# Fitting a nanobody to a Fusarium RanBP2-type domain-containing protein

How can a binder cover exposed aromatic rings while accommodating the charged side chains around them? Rings favor nonpolar company, whereas charges need water or a polar partner. A nanobody faces both demands at this site on a RanBP2-type domain-containing protein from Fusarium.

Target sequence: MPLMERTTTVRDDHTHWKCVRPERNGGFCNTTMNMWENQCRKCAAIREPRFAFAMTREGHKLGVLGSVDIDNVEMWHYELET

Starting nanobody: EVQLVESGGGLVQPGGSLTLSCAASGFISSPDIVAWYRQAPGKKRELVAGITDFGFTYYADSVKGRFTISRDNAKNSVYLQMNSLRAEDTAVYYCAADSGSGYSTNDDDTYWGQGTLVTVSS

Folding the sequences together gives this model.
Amino acid sequence: MPLMERTTTVRDDHTHWKCVRPERNGGFCNTTMNMWENQCRKCAAIREPRFAFAMTREGHKLGVLGSVDIDNVEMWHYELET
Amino acid sequence: EVQLVESGGGLVQPGGSLTLSCAASGFISSPDIVAWYRQAPGKKRELVAGITDFGFTYYADSVKGRFTISRDNAKNSVYLQMNSLRAEDTAVYYCAADSGSGYSTNDDDTYWGQGTLVTVSS
Repeated sequence: MPLMERTTTVRDDHTHWKCVRPERNGGFCNTTMNMWENQCRKCAAIREPRFAFAMTREGHKLGVLGSVDIDNVEMWHYELET
Repeated sequence: EVQLVESGGGLVQPGGSLTLSCAASGFISSPDIVAWYRQAPGKKRELVAGITDFGFTYYADSVKGRFTISRDNAKNSVYLQMNSLRAEDTAVYYCAADSGSGYSTNDDDTYWGQGTLVTVSS
């Protein structure tokens, strides 16, 4: 796995997220939302661990949602730059 | 040119094991997710297992504990280890990947391999 930093603080360049949920009969959701939208426009899923990728406005992948606690606090895992 | 090529299918007895491979080439960046699907004759295609670019895995309930998906980034390959095989696992197995880039456009960005046949029979 790549080296990751875990934080509840959303990075300034983390403006979007991508739903990558696999679809039951084939394919993937692959839908990008602004961070203020916590529900995927295509599949209606609330963003969830493993399947919500952190994205920049330009479409660069920053990391992934790692966990959501009972108070709905999101822990993001961001790739460390080299 | 984006390509996914499956291999490793064959005939095996119940209780046996097989390893399927999915070799990927031509992607601009690593796929965000690679998944194995299977389709038995007369049935709908179903998701078997998936693995994300960050190493998170998913398994259908019917294969959990028997199948293991893994990823080798150095070889740009994804593997499905299938153990304790049953007759109901008989199917053509396909790997599928997203484009691995940017903003989503639609499902047309899903790439599929040609499939590899697994037959579990006495």

All structures and binding changes here are computed, and none is confirmed by measurement. Residues are numbered sequentially along each chain, not by an antibody scheme. Each round mutates the reference, the best design so far, within its binding loops, CDR1 to CDR3.

## Round 1: P31A/F54V

In CDR1, Pro31 has no lasting target contact. In CDR2, Phe54 nestles among target Met4, Phe53, Gly63, Val64 and Glu79. With alanine and valine in their places, does the binder hold on differently?

Result: Yes, its predicted hold is far weaker. No reliable bound arrangement emerges. Valine may be too short to fill the ring's space, though either mutation could be responsible.

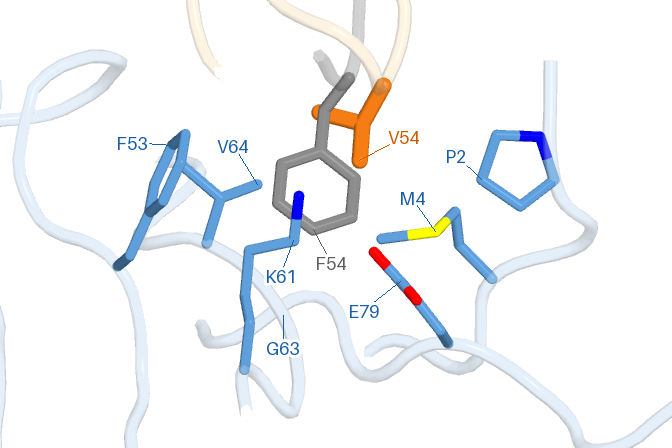
F54V, with the old side chain gray, the new one orange, and target residues, including Met4, Phe53 and Val64, blue. Only one of the repeated predictions is pictured each time, with dashes for its possible hydrogen bonds; the discussion ignores those that don't recur across predictions.

## Round 2: F54M/T57Q

Binder Phe54 gives up the same patch to methionine, while Thr57, whose backbone hydrogen-bonds to target Arg50, becomes glutamine. What is the binding outcome?

Result: A large predicted reduction, again without a dependable bound structure. Flexible methionine may be a poor substitute for a flat ring, but T57Q could contribute too.

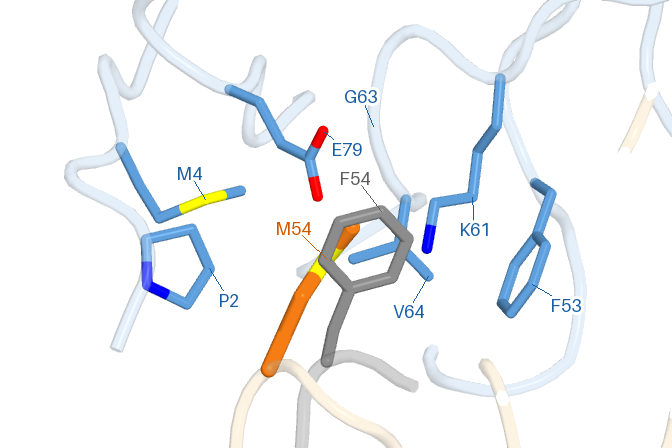
F54M beside target Met4, Phe53, Val64 and Glu79.

## Round 3: Y103H

Tyr103 in CDR3 touches target His16, Thr32, Glu58 and Gly59 and hydrogen-bonds to the Arg57 backbone. If the reference acquires histidine here, which way does binding move?

Result: Probably nowhere; the prediction stays flat. Histidine only grazes target Lys18, while binder Tyr58 gains contact with target Pro22. The tyrosine's contacts appear dispensable, and the reference stands.

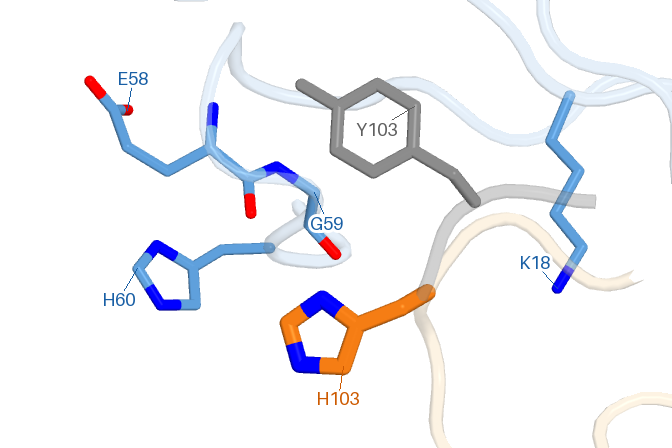
Y103H near target Lys18, Glu58 and Gly59, with the old binder overlaid on the new pose.

## Round 4: I33L

Ile33 in CDR1 rests against target Pro22 and Phe28. Leucine moves the side chain's branch one carbon outward. Is binding stronger or weaker?

Result: Weaker, by prediction. Leu33 reaches target Val20, Phe28 and Phe53. However, binder Asp32 loses its salt bridge to target Lys18, and binder Asp53 now lies near target Glu79, another negative charge. In this setting, the electrostatic costs may outweigh the new packing.

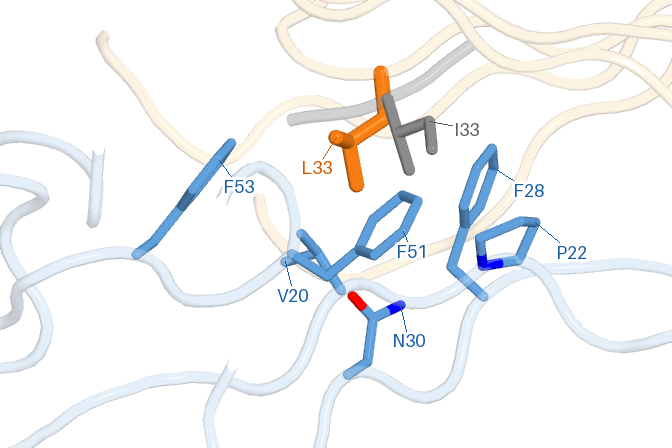
I33L among target Val20, Pro22, Phe28 and Phe53.

## Round 5: F56Y

Phe56 in CDR2 lies against target Arg50 and Val64. Is binding diminished when tyrosine adds a hydroxyl?

Result: No, predicted binding is about the same. The ring keeps both contacts and gains a hydrogen bond to target His77, which may merely replace a bond to water. Phe56 stays in the reference.

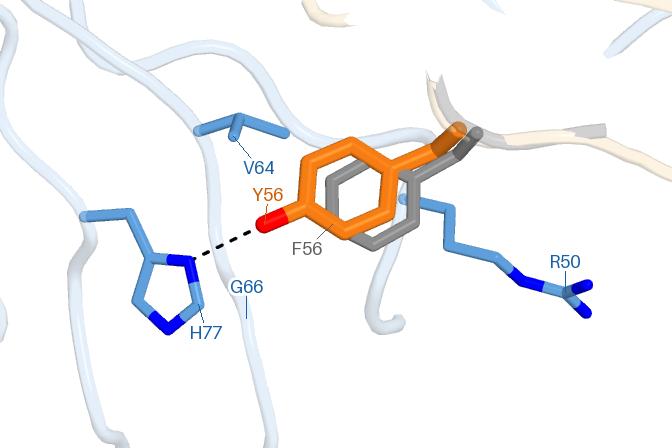
F56Y with target Arg50, Val64 and His77.

## Round 6: D98A

Asp98 in CDR3 only brushes target Lys18, Phe28 and Asn30. Does the alanine variant lose affinity?

Result: No, it gains predicted affinity and becomes the reference. Ala98 settles against target Phe28. A small, uncharged side chain probably suits this ring better than a carboxylate, which is costly to withdraw from water.

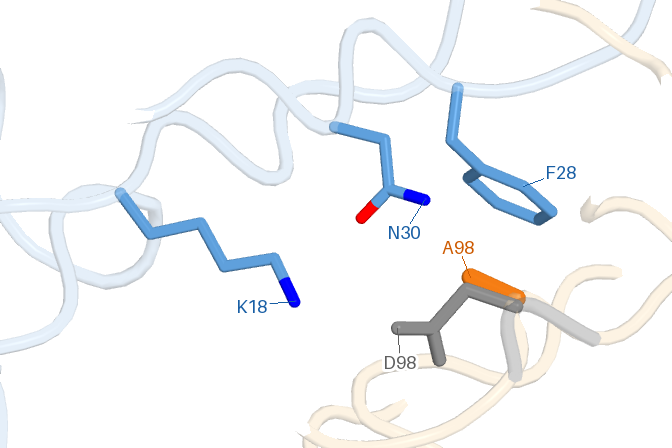
D98A beside target Lys18, Phe28 and Asn30.

## Round 7: A98N/T105D

In CDR3, Ala98 contacts target Phe28, and Thr105 skims target Asn30, Thr31 and Lys42. Do asparagine and aspartate, respectively, change the binder's hold?

Result: Not really; the modelled hold is similar. Asn98 only grazes target Val20, Phe28 and Asn30, while Asp105 forms a salt bridge with target Arg41. A loss and a gain may cancel, or both may be small. Neither mutation is kept.

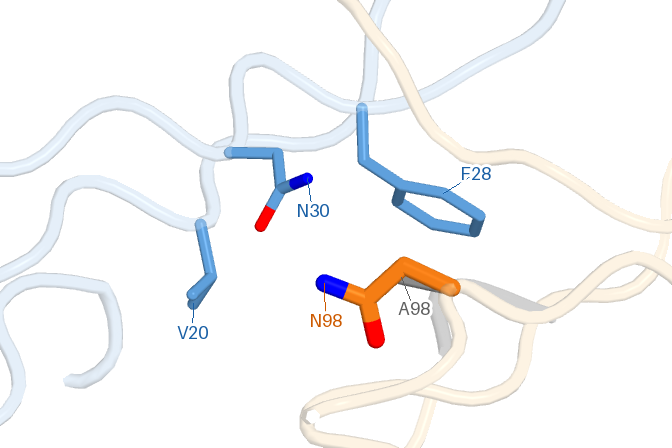
A98N near target Val20, Phe28 and Asn30.

## Round 8: D109Y

Asp109 in CDR3 makes marginal contact with target Asn30. What is the outcome of putting tyrosine there?

Result: No meaningful predicted shift, so aspartate stays. Tyrosine also scarcely reaches target Asn30, suggesting that its ring finds little surface to cover.

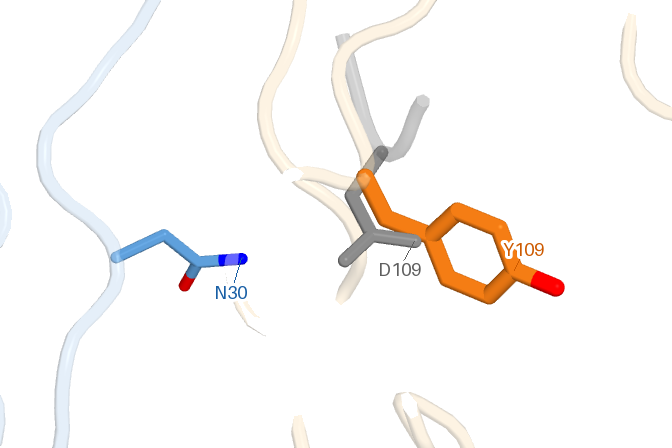
D109Y with target Asn30.

## Round 9: T52I

Thr52 in CDR2 sits against target Phe51 and Phe53. Which way would binding move with the more hydrophobic isoleucine?

Result: It is expected to stay level. Ile52 keeps both rings and adds target Arg50, but the extra contact apparently offers little. The reference is unchanged.

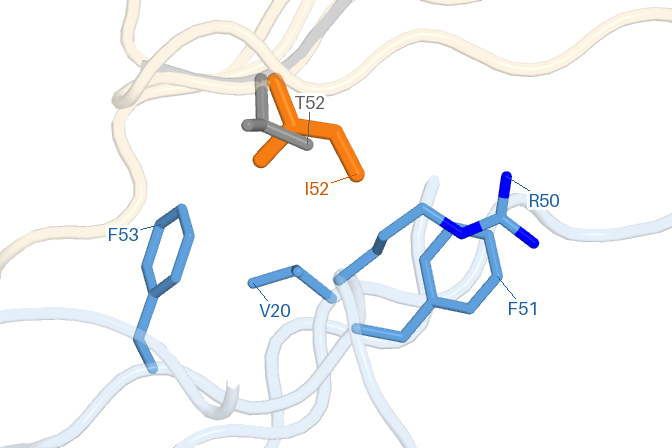
T52I beside target Arg50, Phe51 and Phe53.

## Round 10: I33L/D53S

In the current reference, Ile33 touches target Pro22, Phe28 and Phe51, and Asp53 in CDR2 forms a salt bridge with target Lys61. With leucine and serine, is binding stronger or weaker?

Result: Stronger, as computed, and both mutations enter the reference. Leu33 contacts target Val20, Phe28 and Phe53, while Ser53 only brushes the target. Binder Asp108 gains a hydrogen bond to target Asn30.

Serine may let leucine pack without the repulsion from target Glu79 suggested in round 4. That remains an inference, since D53S is not tested alone and D98A is now present too.

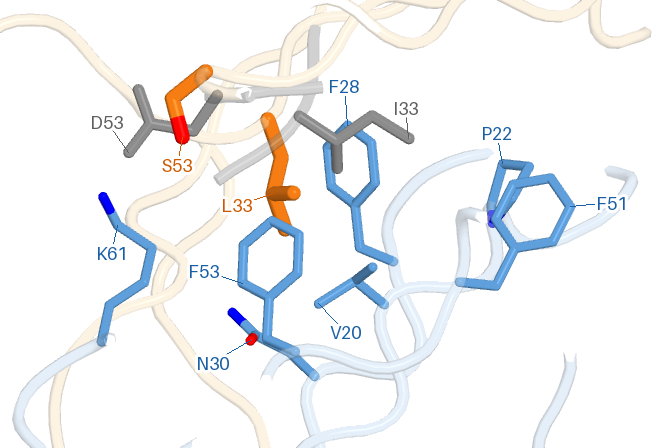
I33L/D53S with target Val20, Phe28, Phe53 and Lys61.

## Round 11: V34M

Val34 in CDR1 hardly meets target Phe28. Does methionine diminish binding?

Result: Yes, predicted binding is greatly diminished. Met34 makes no persistent target contact. Binder Leu33 loses target Phe53, and binder Ser99 loses its backbone hydrogen bond to target Asn30. Position 34 usually faces a nanobody's core, so a longer side chain may displace the loops from within.

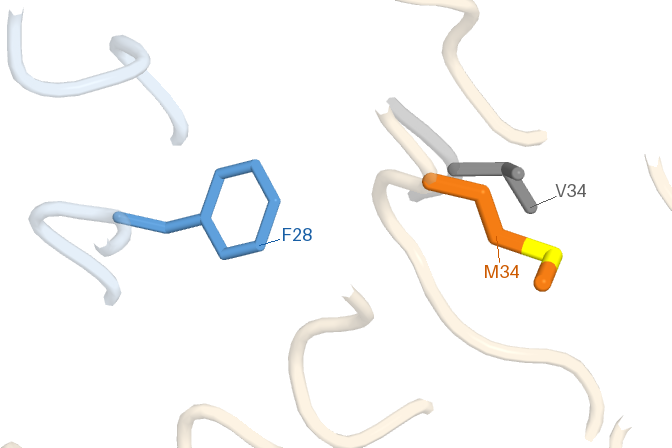
V34M near target Phe28.

## Round 12: G100A

Gly100 in CDR3 hydrogen-bonds through its backbone to target Lys18. Does the binder lose affinity with alanine here?

Result: No, predicted affinity rises, making this the new reference. Ala100 leans on target Phe53 in place of that bond, and binder Asp108 lets go of target Asn30. The methyl group probably helps by covering the ring, and it may also stiffen the loop.

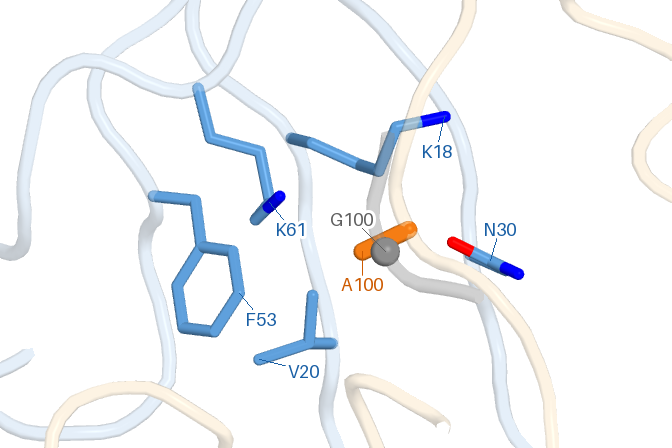
G100A among target Lys18, Asn30 and Phe53.

## Round 13: A98V/S99A

Binder Ala98 touches target Phe28, while the neighboring Ser99 backbone bonds to target Asn30. If we swap in valine and alanine, does the hold change?

Result: Yes, the modelled hold weakens sharply. Val98 contacts target Phe28 and Asn30, but Ala99 lacks the backbone bond, and binder Leu33 slips from target Val20 and Phe53 to Pro22. Valine's bulk may shift the interface, although the two mutations' effects cannot be separated.

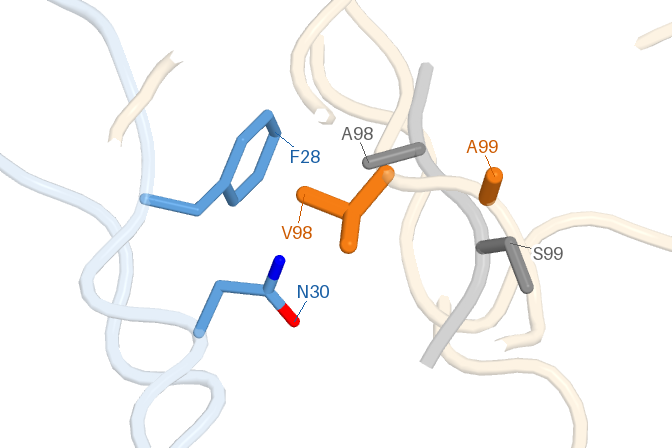
A98V/S99A beside target Phe28 and Asn30.

## Round 14: L33I

Binder Leu33 spans target Val20, Phe28 and Phe53. If the reference returns to isoleucine, where does binding go?

Result: Downward, according to the prediction. Ile33 misses target Phe53, and a new hydrogen bond from binder Ser53 to target Lys61 does not compensate. This reversal isolates leucine's benefit in the present background, plausibly its reach to the ring. Round 4 gives the opposite preference, so context matters.

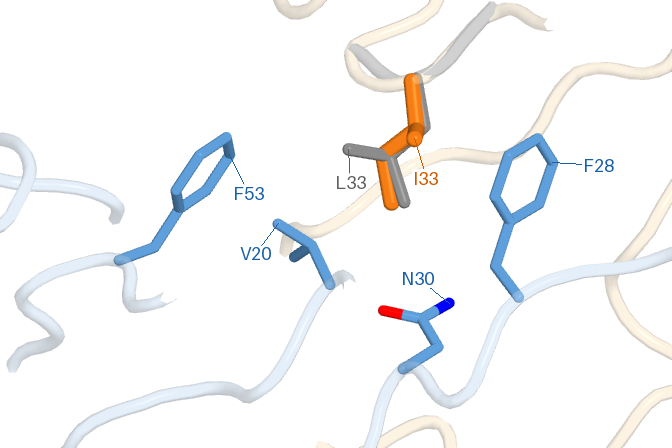
L33I with target Val20, Phe28 and Phe53.

## Round 15: F54R

Binder Phe54 is surrounded by target Met4, Phe53, Lys61, Gly63, Val64 and Glu79. Is the arginine variant stronger or weaker?

Result: Far weaker in the prediction. Arg54 retains only target Met4 and forms no salt bridge with target Glu79. With just one mutation, this is the clearest evidence that the patch prefers a nonpolar ring.

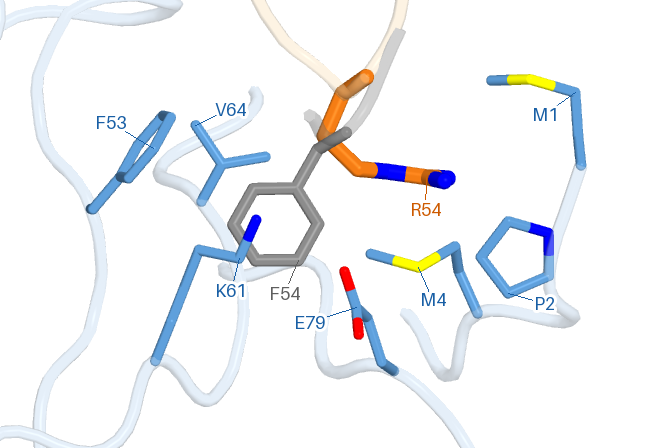
F54R near target Met4, Phe53, Lys61 and Glu79.

## Round 16: D107P

Asp107 in CDR3 now only skims target Asn30. Is binding diminished by proline?

Result: No, computed binding is about equal, and the reference stands. Pro107 has no stable target contact. This peripheral position seems to tolerate both lost charge and a constrained backbone.

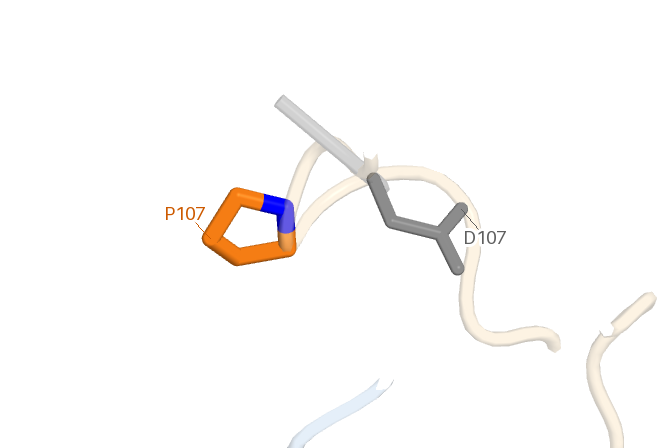
D107P, with the old binder overlaid on the new pose and no target residue close enough to draw.

## Round 17: D32F

Asp32 in CDR1 lies against target Lys61 and forms a salt bridge with it. Does phenylalanine cost affinity?

Result: Yes, much predicted affinity is lost, and no trustworthy bound arrangement is found. Losing the charge pair, adding a bulky ring, or both may be responsible.

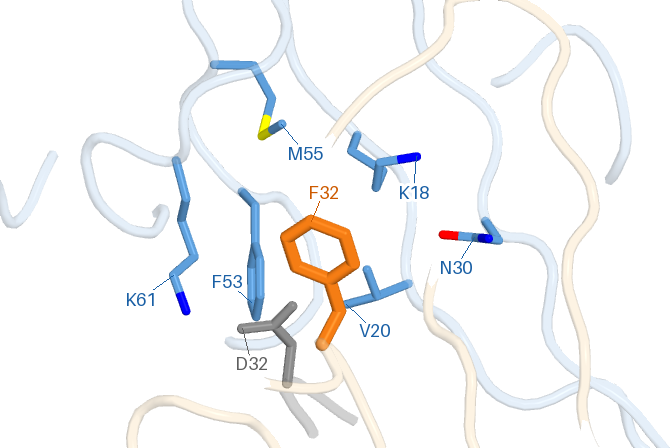
D32F among target Lys18, Phe53, Met55 and Lys61.

## I33L/D53S/D98A/G100A together

The best design is the reference from round 12, carrying I33L/D53S/D98A/G100A. It is predicted to bind far better than the start, and its interface is modelled with confidence.

Final nanobody: EVQLVESGGGLVQPGGSLTLSCAASGFISSPDLVAWYRQAPGKKRELVAGITSFGFTYYADSVKGRFTISRDNAKNSVYLQMNSLRAEDTAVYYCAAASASGYSTNDDDTYWGQGTLVTVSS

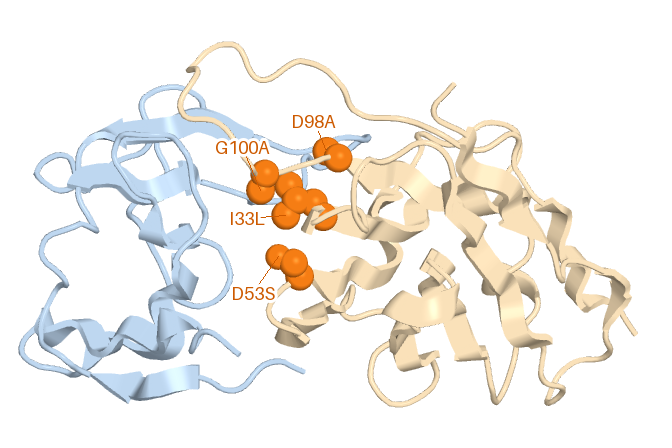
The final complex, with the target pale blue, the binder pale orange and the mutated side chains as orange spheres.

## What this target wants from a binder

The predictions favor closely fitted nonpolar side chains around target Phe28 and Phe53. Binder Ala98 and Ala100 each meet one ring, and Leu33 spans both, provided its surroundings suit it, as they do alongside Ser53 and those alanines. Binder Phe54 covers the patch around target Met4 and Val64, and every variant replacing it fares far worse.

Polar contacts frame this modelled core. Binder Asp32 supplies a negative charge for target Lys61, framework Tyr37 and Arg45 hydrogen-bond to the target's backbone, and the binder's Ser99 backbone bonds to target Asn30.

The predictions argue against an aromatic ring at binder position 32, a longer side chain at 34, and the A98V/S99A pair. The mutations tried at binder positions 52, 56, 103, 107 and 109 change little, so an added contact alone is no reason to expect tighter binding.